A phenylalanine on a strand of the target, a glycosyltransferase from Bacteroidota, sits amid the surface that our 78-residue helical minibinder covers.

Target sequence: MTKKAKRALIIFVRNPEKGKVKTRLAKTLGEDQALAIYKALLAKTRTVAEGVDALRLLFYSVQVREDDDWPGSKFEKRQQQGNDLGERMAHAFEVALNLADAAIIVGSDIAQINTSIIEQAFAKLSSHDYVIGPALDGGYYLLGMKRPSPELFRGMEWSTNQVAKITQERILETGGTLAFAPTLSDIDFAEDWEKHGWEI

Starting binder: QKTLAEYDKEGEALFAKMQKLPKEEAKKYLPDVIELLEEMLAENKVGDKALELAQYVKLFFDDPKAQDVSKRYLELAQ

A model of the two together, with the target as the first chain:
């Protein structure tokens, strides 16, 4: 089957439920404020993603919501599939790369994300096999590729500060080339929101 | 004194060359990376390709001097 799009943007979100999102933030600010902050991050991520010239695939952690703020006319909505984050991302890339020549995944925890960052990351895939956007905590907020690469996700200890380092090691050890998006901060603690957030 | 474009072209060349080598061979270029980034720091020059080189070196190598200069260079851009 012929691929129809040049680019697919994968967006991973958690369903915004009180007590189920931003639990570290909730410990200092309370569950209501933590939920409000996560919803603000989702709205920012939605607006940013709408500006990207790509097929947009929105993957929900728990349940697809047809009646939320994400318009079905702009986002193809799907359920994350897999037993851990690695399997879920590998599946999402398999779906996306069946539909497009290149795919980038982004999360929903970065206040500083913008459309230009994602567009430049796609541009780098024209000359590199992979692109990574490192997070300050040792993870990544962005990863892009042009072929399914489940080896990058297998056996990863997602709770460590080694995720971006190990991902880079795996890419380079297989002979892949790697470009970078800017290093950004996740919103995980109240001070992150104080530094990078906005009034809700 | 080099222009930002000349510095950034050097950063791009180093990054491309080092990526193609086994880690132990790529490590031999760390002195060149350190020199480039220290000069760019001293001149307060921030280039996109030099930033990529700094990100790569910081994540991939444990060398203390390379770690230090890469961290300082990335902080300059923030």
């Amino acid at each position: 089957m012929t691929k129809k799009a040049k680019r697919a943007l994968i967006i991973f979100v958690r369903n915004p439920e009180k007590g189920k999102v931003k639990t570290r933030l909730a410990k200092t600010l309370g569950e209501d404020q933590a939920l409000a902050i996560y919803k603000a991050l989702l709205a920012k991520t939605r607006t940013v993603a709408e500006g990207v010239d790509a097929l947009r695939l929105l993957f929900y952690s728990v349940q697809v919501r047809e009646d939320d703020d994400w318009p079905g006319s702009k986002f193809e909505k799907r359920q994350q599939q897999g037993n851990d984050l690695g399997e879920r991302m590998a599946h999402a890339f398999e779906v996306a790369l069946n539909l497009a020549d290149a795919a980038i995944i982004v999360g929903s925890d970065i206040a500083q994300i913008n459309t230009s960052i994602i567009e430049q990351a796609f541009a780098k895939l024209s000359s590199h096999d992979y692109v990574i956007g490192p997070a300050l905590d040792g993870g990544y907020y962005l990863l892009g590729m042009k072929r399914p690469s489940p080896e990058l996700f297998r056996g990863m200890e997602w709770s460590t500060n080694q995720v971006a380092k190990i991902t880079q090691e795996r890419i380079l050890e297989t002979g892949g080339t790697l470009a970078f998006a800017p290093t950004l901060s996740d919103i995980d603690f109240a001070e992150d929101w104080e530094k990078h957030g906005w009034e809700i | 004194q080099k222009t930002l474009a000349e510095y950034d072209k050097e950063g791009e060349a180093l990054f491309a060359k080092m990526q193609k080598l086994p880690k132990e061979e790529a490590k031999k270029y760390l002195p060149d990376v350190i020199e480039l980034l220290e000069e760019m720091l001293a001149e307060n020059k921030v280039g996109d390709k030099a930033l990529e080189l700094a990100q790569y070196v910081k994540l991939f190598f444990d060398d203390p001097k390379a770690q230090d200069v890469s961290k300082r260079y990335l902080e300059l851009a923030q």

That phenylalanine is the target's F180, and binder helices 1 and 3 both rest against it. Every structure and binding change here comes from a computational model judging predicted interfaces, and nothing is measured. Each mutant is built on and compared with the template, the best design so far. Mutations are always in the binder.

## Mutant 1: K23R+Q55R

K23, on helix 2, grazes target E169. Q55, on helix 3, lies against target F180 and hydrogen-bonds to T183 and the A181 backbone. Would K23R+Q55R tighten or loosen the predicted grip?

Result: Loosen it, greatly. No reliable binding pose emerges. Arginine may be too long to reproduce glutamine's hydrogen bonds, though K23R could share the blame.

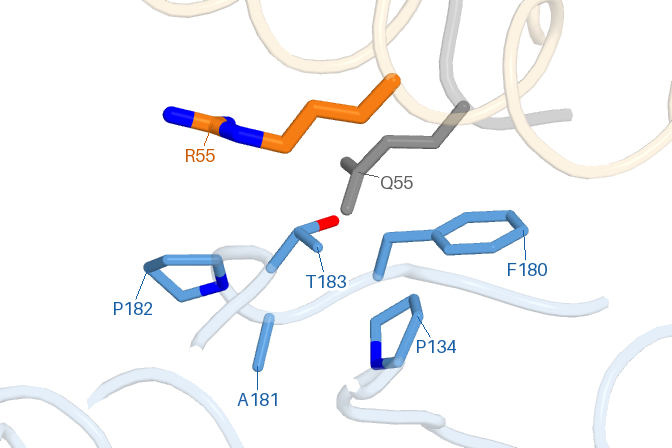
Q55R near target F180, A181 and T183, with the old side chain gray, the new one orange and target residues blue. In every panel, a dashed line is a polar contact in that particular model; the text follows the consensus of the predictions, so the two can differ.

## Mutant 2: E52Y+F60N

On helix 3, E52 forms a salt bridge with target K124 and hydrogen-bonds to the F180 backbone, while F60 covers target Q168, E169 and L172. Is E52Y+F60N predicted to hold on as well as the template?

Result: No, far less well. Its placement becomes uncertain, plausibly because a charge pair and a hydrophobic contact vanish together.

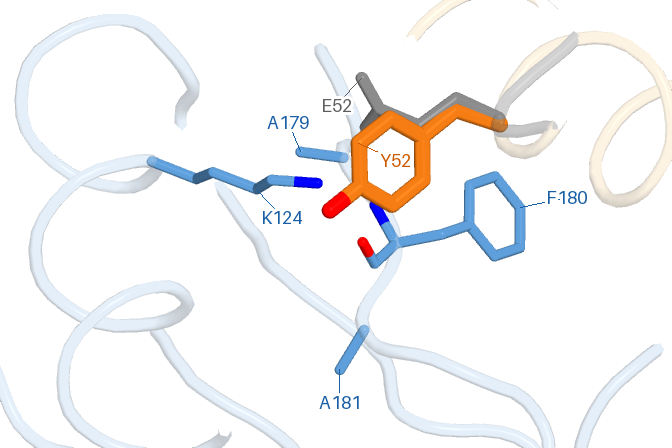
E52Y, overlaid on the template's pose, near target K124, A179 and F180.

## Mutant 3: K23R+Q55L

Recall that K23 brushes target E169, while Q55 meets F180, A181 and T183. Does K23R+Q55L give better predicted affinity than the template has?

Result: No, much poorer affinity. The model finds no convincing complex. Leucine could lie against a ring, but its side chain cannot hydrogen-bond, a likely cost. Again, K23R is not separated out.

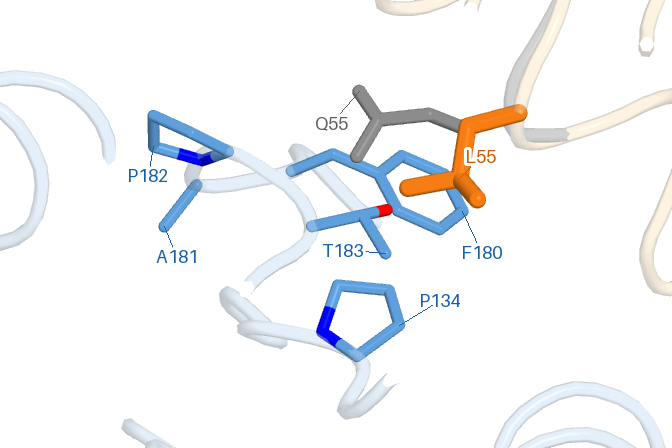
Q55L, superimposed on the template's pose, beside target F180, A181 and T183.

## Mutant 4: E52L+Q78V

E52 engages target K124 and the F180 backbone; Q78, the binder's last residue, has no lasting contact. What is your verdict on E52L+Q78V: tighter, looser or the same?

Result: Much looser, by prediction. No dependable pose remains. Since leucine can make neither of glutamate's polar interactions, E52L is the likelier cause.

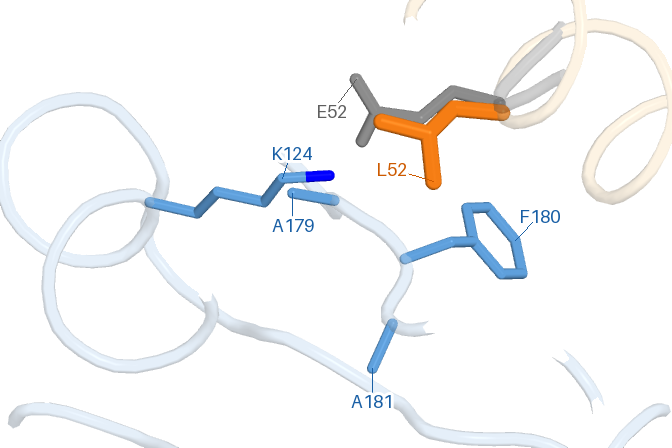
E52L, placed on the template's pose, with target K124, A179 and F180.

## Mutant 5: Q55M+Q78W

Q55 touches target F180 and bonds to A181 and T183, whereas Q78 has no regular partner. Would you expect Q55M+Q78W to destabilise the complex?

Result: Yes, it is predicted to be strongly destabilised. The binder cannot be placed with confidence. Methionine is near glutamine in size but lacks its amide, suggesting that filling the space is insufficient. The bulky tryptophan may also interfere.

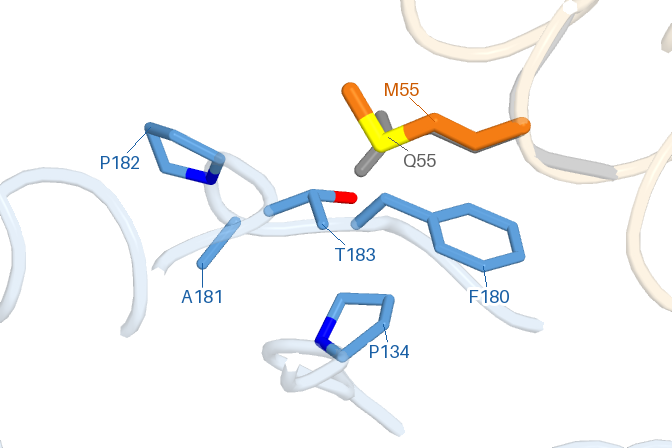
Q55M, overlaid on the template's pose, near target F180, A181 and T183.

## Mutant 6: Y56I+F60I

Y56, on helix 3, rests on target L172 and F180. A turn away, F60 meets target Q168, E169 and L172. Would Y56I+F60I tighten or loosen the modelled grip?

Result: Loosen it, greatly. No trustworthy pose is found. Isoleucine is hydrophobic, but its short, branched shape probably cannot span the surface that the rings cover.

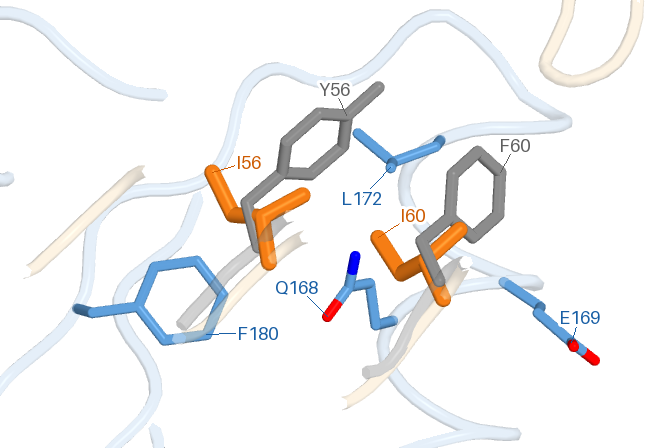
Y56I+F60I, superimposed on the template's pose, with target Q168, E169, L172 and F180.

## Mutant 7: L74I

L74, on helix 4, makes no consistent contact with the target. Is L74I predicted to hold on as well as the template?

Result: Yes, and far better. I74 lightly touches target T183, and binder Q78 gains a hydrogen bond to the T183 backbone. Moving the side chain's branch point may help the binder's end settle against this loop. This mutant becomes the template.

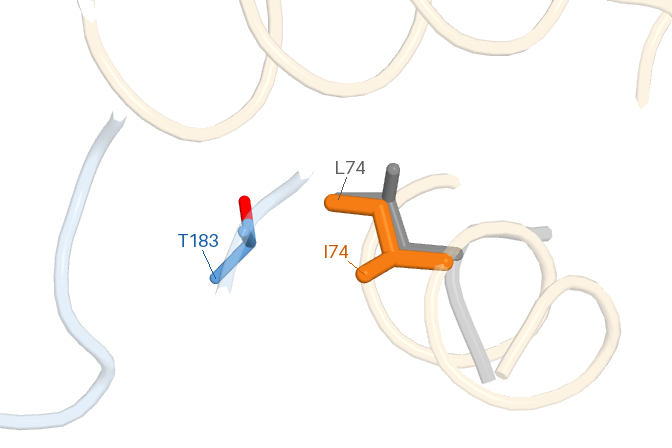
L74I beside target T183.

## Mutant 8: F15N

F15, on helix 1, leans against target F180. Does F15N improve the computed affinity?

Result: No, affinity is predicted to be much poorer. This mutation alone leaves the pose unresolved. Small, polar asparagine presumably cannot replace the contact between aromatic rings.

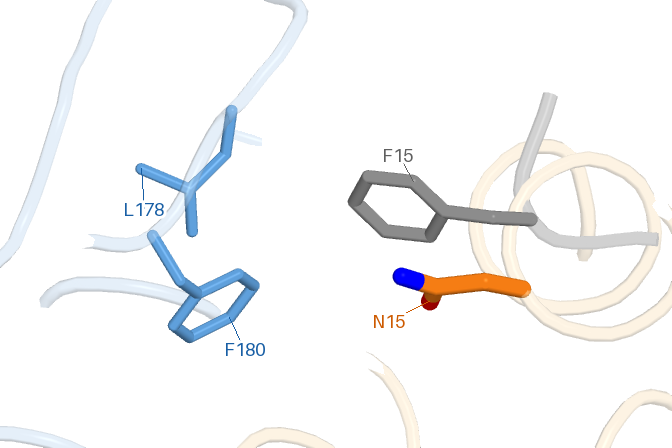
F15N near target L178 and F180.

## Mutant 9: F15Y

Take the same ring against target F180 and add a hydroxyl. Your verdict on F15Y: tighter, looser or the same?

Result: Looser, by prediction. Y15 keeps the F180 contact and hydrogen-bonds to the target's L178 backbone. Binder E52 gains contact with F180, but binder Q19 loses target L172. The new bond may not repay the cost of stripping water from the hydroxyl and disturbing a neighbour.

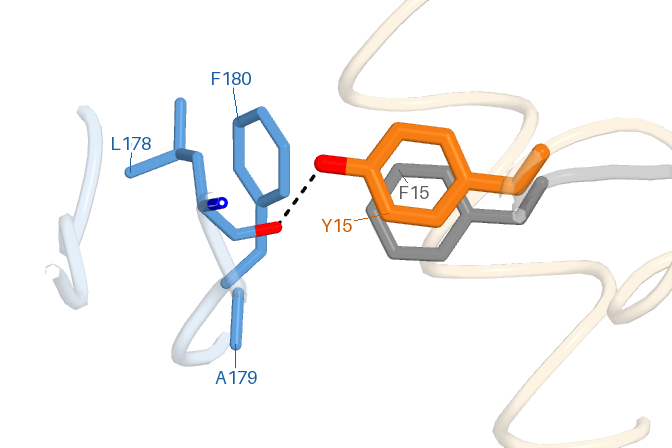
F15Y with target L178, A179 and F180.

## Mutant 10: E52Q+L59F

E52 pairs with target K124 and bonds to the F180 backbone. L59, on helix 3, nestles among target A164, K165, Q168 and F180. Would you expect E52Q+L59F to destabilise the complex?

Result: Yes, the modelled complex is less stable. Q52 keeps the backbone bond and touches F180 but loses the salt bridge. F59 trades leucine's partners for target P134 and T183, perhaps because the ring fits that niche poorly. Either change could be responsible.

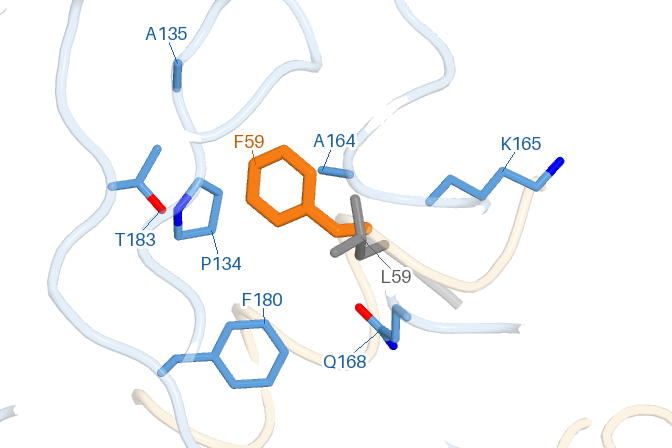
L59F among target P134, A164, K165, Q168, F180 and T183.

## Mutant 11: Y56F+F60Y

Y56 contacts target L172 and F180; F60 contacts Q168, E169 and L172. Would Y56F+F60Y tighten or loosen the predicted grip?

Result: Tighten it. F56 keeps its partners and adds target Q168, through both packing and a hydrogen bond from its own backbone. Y60 retains the old contacts. Binder F15 gains target A179, while Q19 loses L172. Shedding the hydroxyl may seat ring 56 better, though neither mutation is tested alone. Both enter the template.

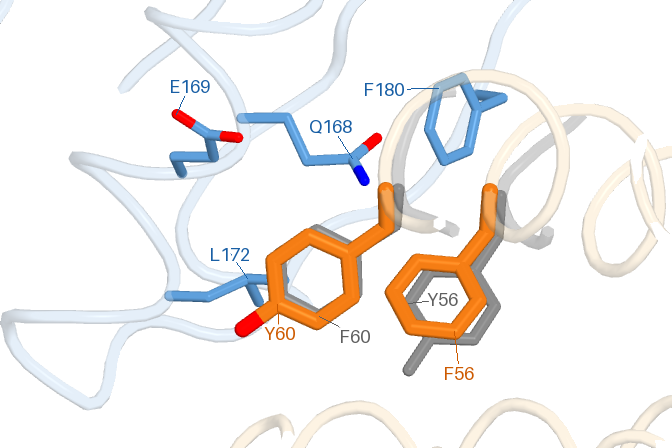
Y56F+F60Y against target Q168, E169, L172 and F180.

## Mutant 12: E39K+Y60R

E39, on helix 2, has no persistent target contact; Y60 lies across target Q168, E169 and L172. Is E39K+Y60R expected to hold on as well as the template?

Result: Yes, and even better in the model. K39 still has no regular partner, R60 keeps only L172, and binder K23 loses a salt bridge to target E169. These contacts do not explain the gain, although added positive charge might suit the acidic E169. Both mutations are carried forward.

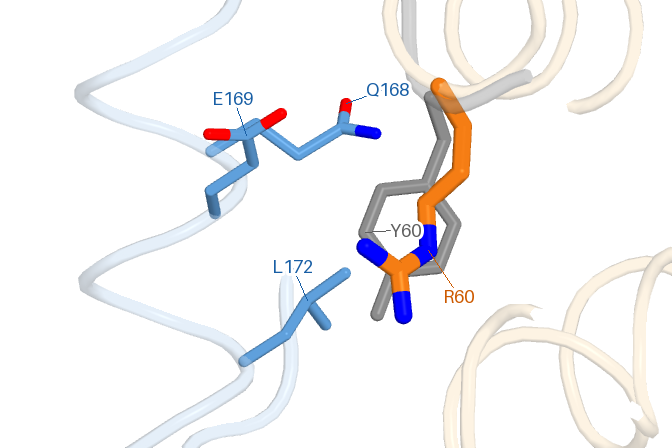
Y60R near target Q168, E169 and L172.

## Mutant 13: Q55N+F56N

Q55 bonds to target A181 and T183, F56 engages Q168, and both touch F180. Does Q55N+F56N give better predicted affinity?

Result: No, far poorer affinity. The model settles on no credible pose. The shorter amide at 55 probably falls short of its partners, while position 56 loses its aromatic surface.

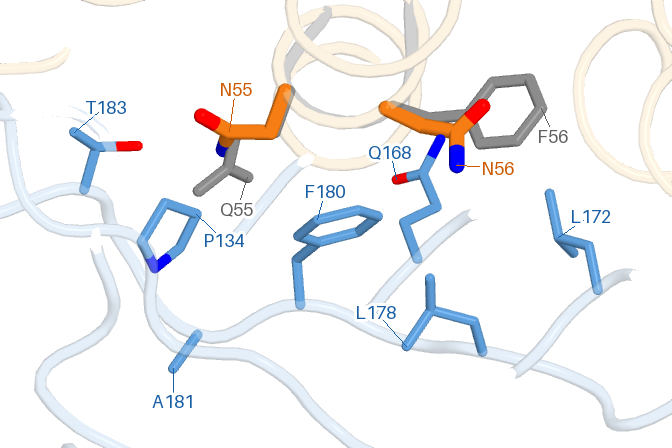
Q55N+F56N, overlaid on the template's pose, with target Q168, F180, A181 and T183.

## Mutant 14: E52Q+I74L

In this template, E52 lies against target A179 and F180 while bonding to K124 and the F180 backbone. I74 rests on target T183. Is E52Q+I74L tighter, looser or the same?

Result: Much looser, as computed. Q52 retains its F180 interactions but loses K124 and A179, and L74 leaves T183. Binder D48 picks up a salt bridge to K124, apparently too little to compensate. Given mutant 7, restoring leucine probably explains part of the loss.

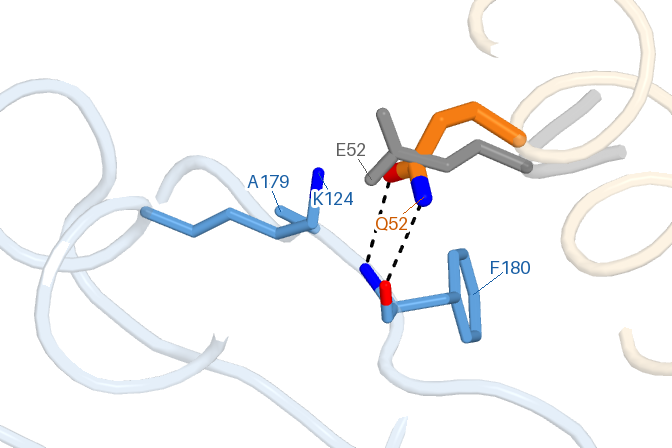
E52Q beside target K124, A179 and F180.

## Mutant 15: E52Q+A77V

E52 again starts against target K124, A179 and F180; A77, on helix 4, has no sustained contact. Would you expect E52Q+A77V to destabilise the complex?

Result: Yes, predicted stability falls. Q52 loses only the salt bridge, and V77 finds no steady partner. Binder Q78 now lies against target P182 and T183, while I74 loses T183. Every E52Q mutant fares worse, which implicates the charge without isolating it.

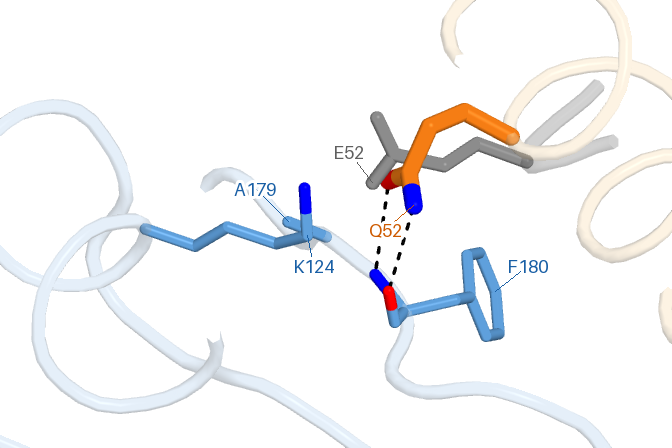
E52Q with target K124, A179 and F180.

## Mutant 16: L59Q+D62Y

L59 sits among target A164, K165, Q168 and F180, and D62, in a binder loop, forms a salt bridge with K165. Would L59Q+D62Y tighten or loosen the predicted grip?

Result: Loosen it, greatly. Q59 only skims leucine's partners and target P134. Y62 touches and hydrogen-bonds to K165 but offers no charge. Binder F56 stops packing against Q168, and I74 against T183. Poorer hydrophobic packing and the missing charge pair probably both contribute.

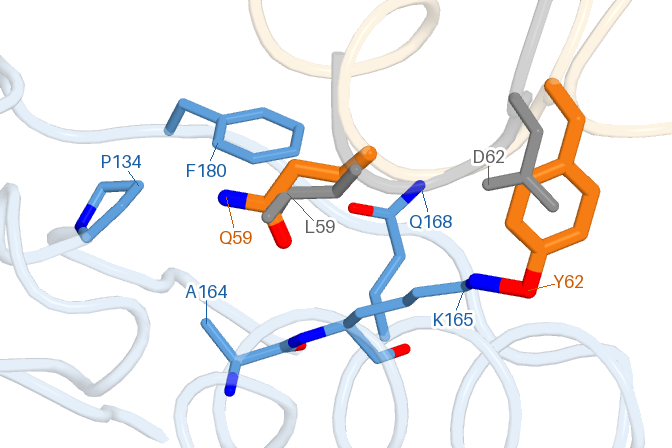
L59Q+D62Y near target P134, A164, K165, Q168 and F180.

## What the target wants

The best design is mutant 12, carrying E39K+Y56F+F60R+L74I relative to the start, and it is predicted to bind far better than that design.

Final binder: QKTLAEYDKEGEALFAKMQKLPKEEAKKYLPDVIELLEKMLAENKVGDKALELAQFVKLRFDDPKAQDVSKRYIELAQ

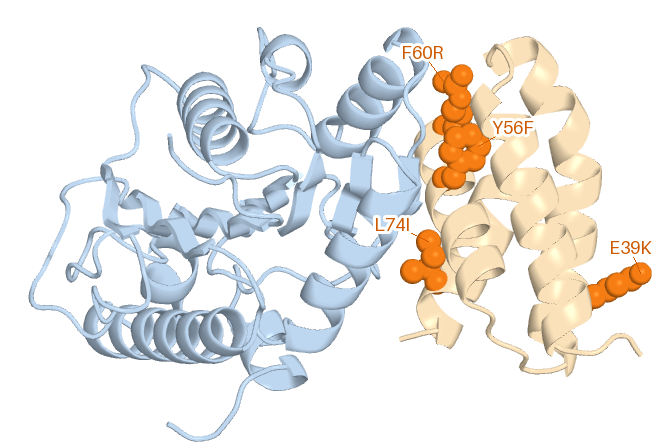
The whole final complex, with the target pale blue, the binder pale orange and side chains that differ from the start as orange spheres.

The predictions favor surrounding target F180 with well-fitted hydrophobic side chains: phenylalanine at binder positions 15 and 56, and leucine at 59. Around these they favor polar groups of suitable reach, with binder Q55 bonding to target A181 and T183, E52 pairing with K124, and D62 with K165. Binder Q19 bonds to the target's L178 backbone but is never varied.

At the edge, isoleucine at binder position 74 is preferred to leucine, with I74 and Q78 both meeting target T183. Binder position 60 accepts a ring or a long arginine against target L172.

The predictions argue against asparagine or even tyrosine at 15. Less certainly, because those mutations come in pairs, they also disfavor removing the charge at 52 or 62, replacing Q55, shortening 56 and 60, and putting a ring or an amide at 59.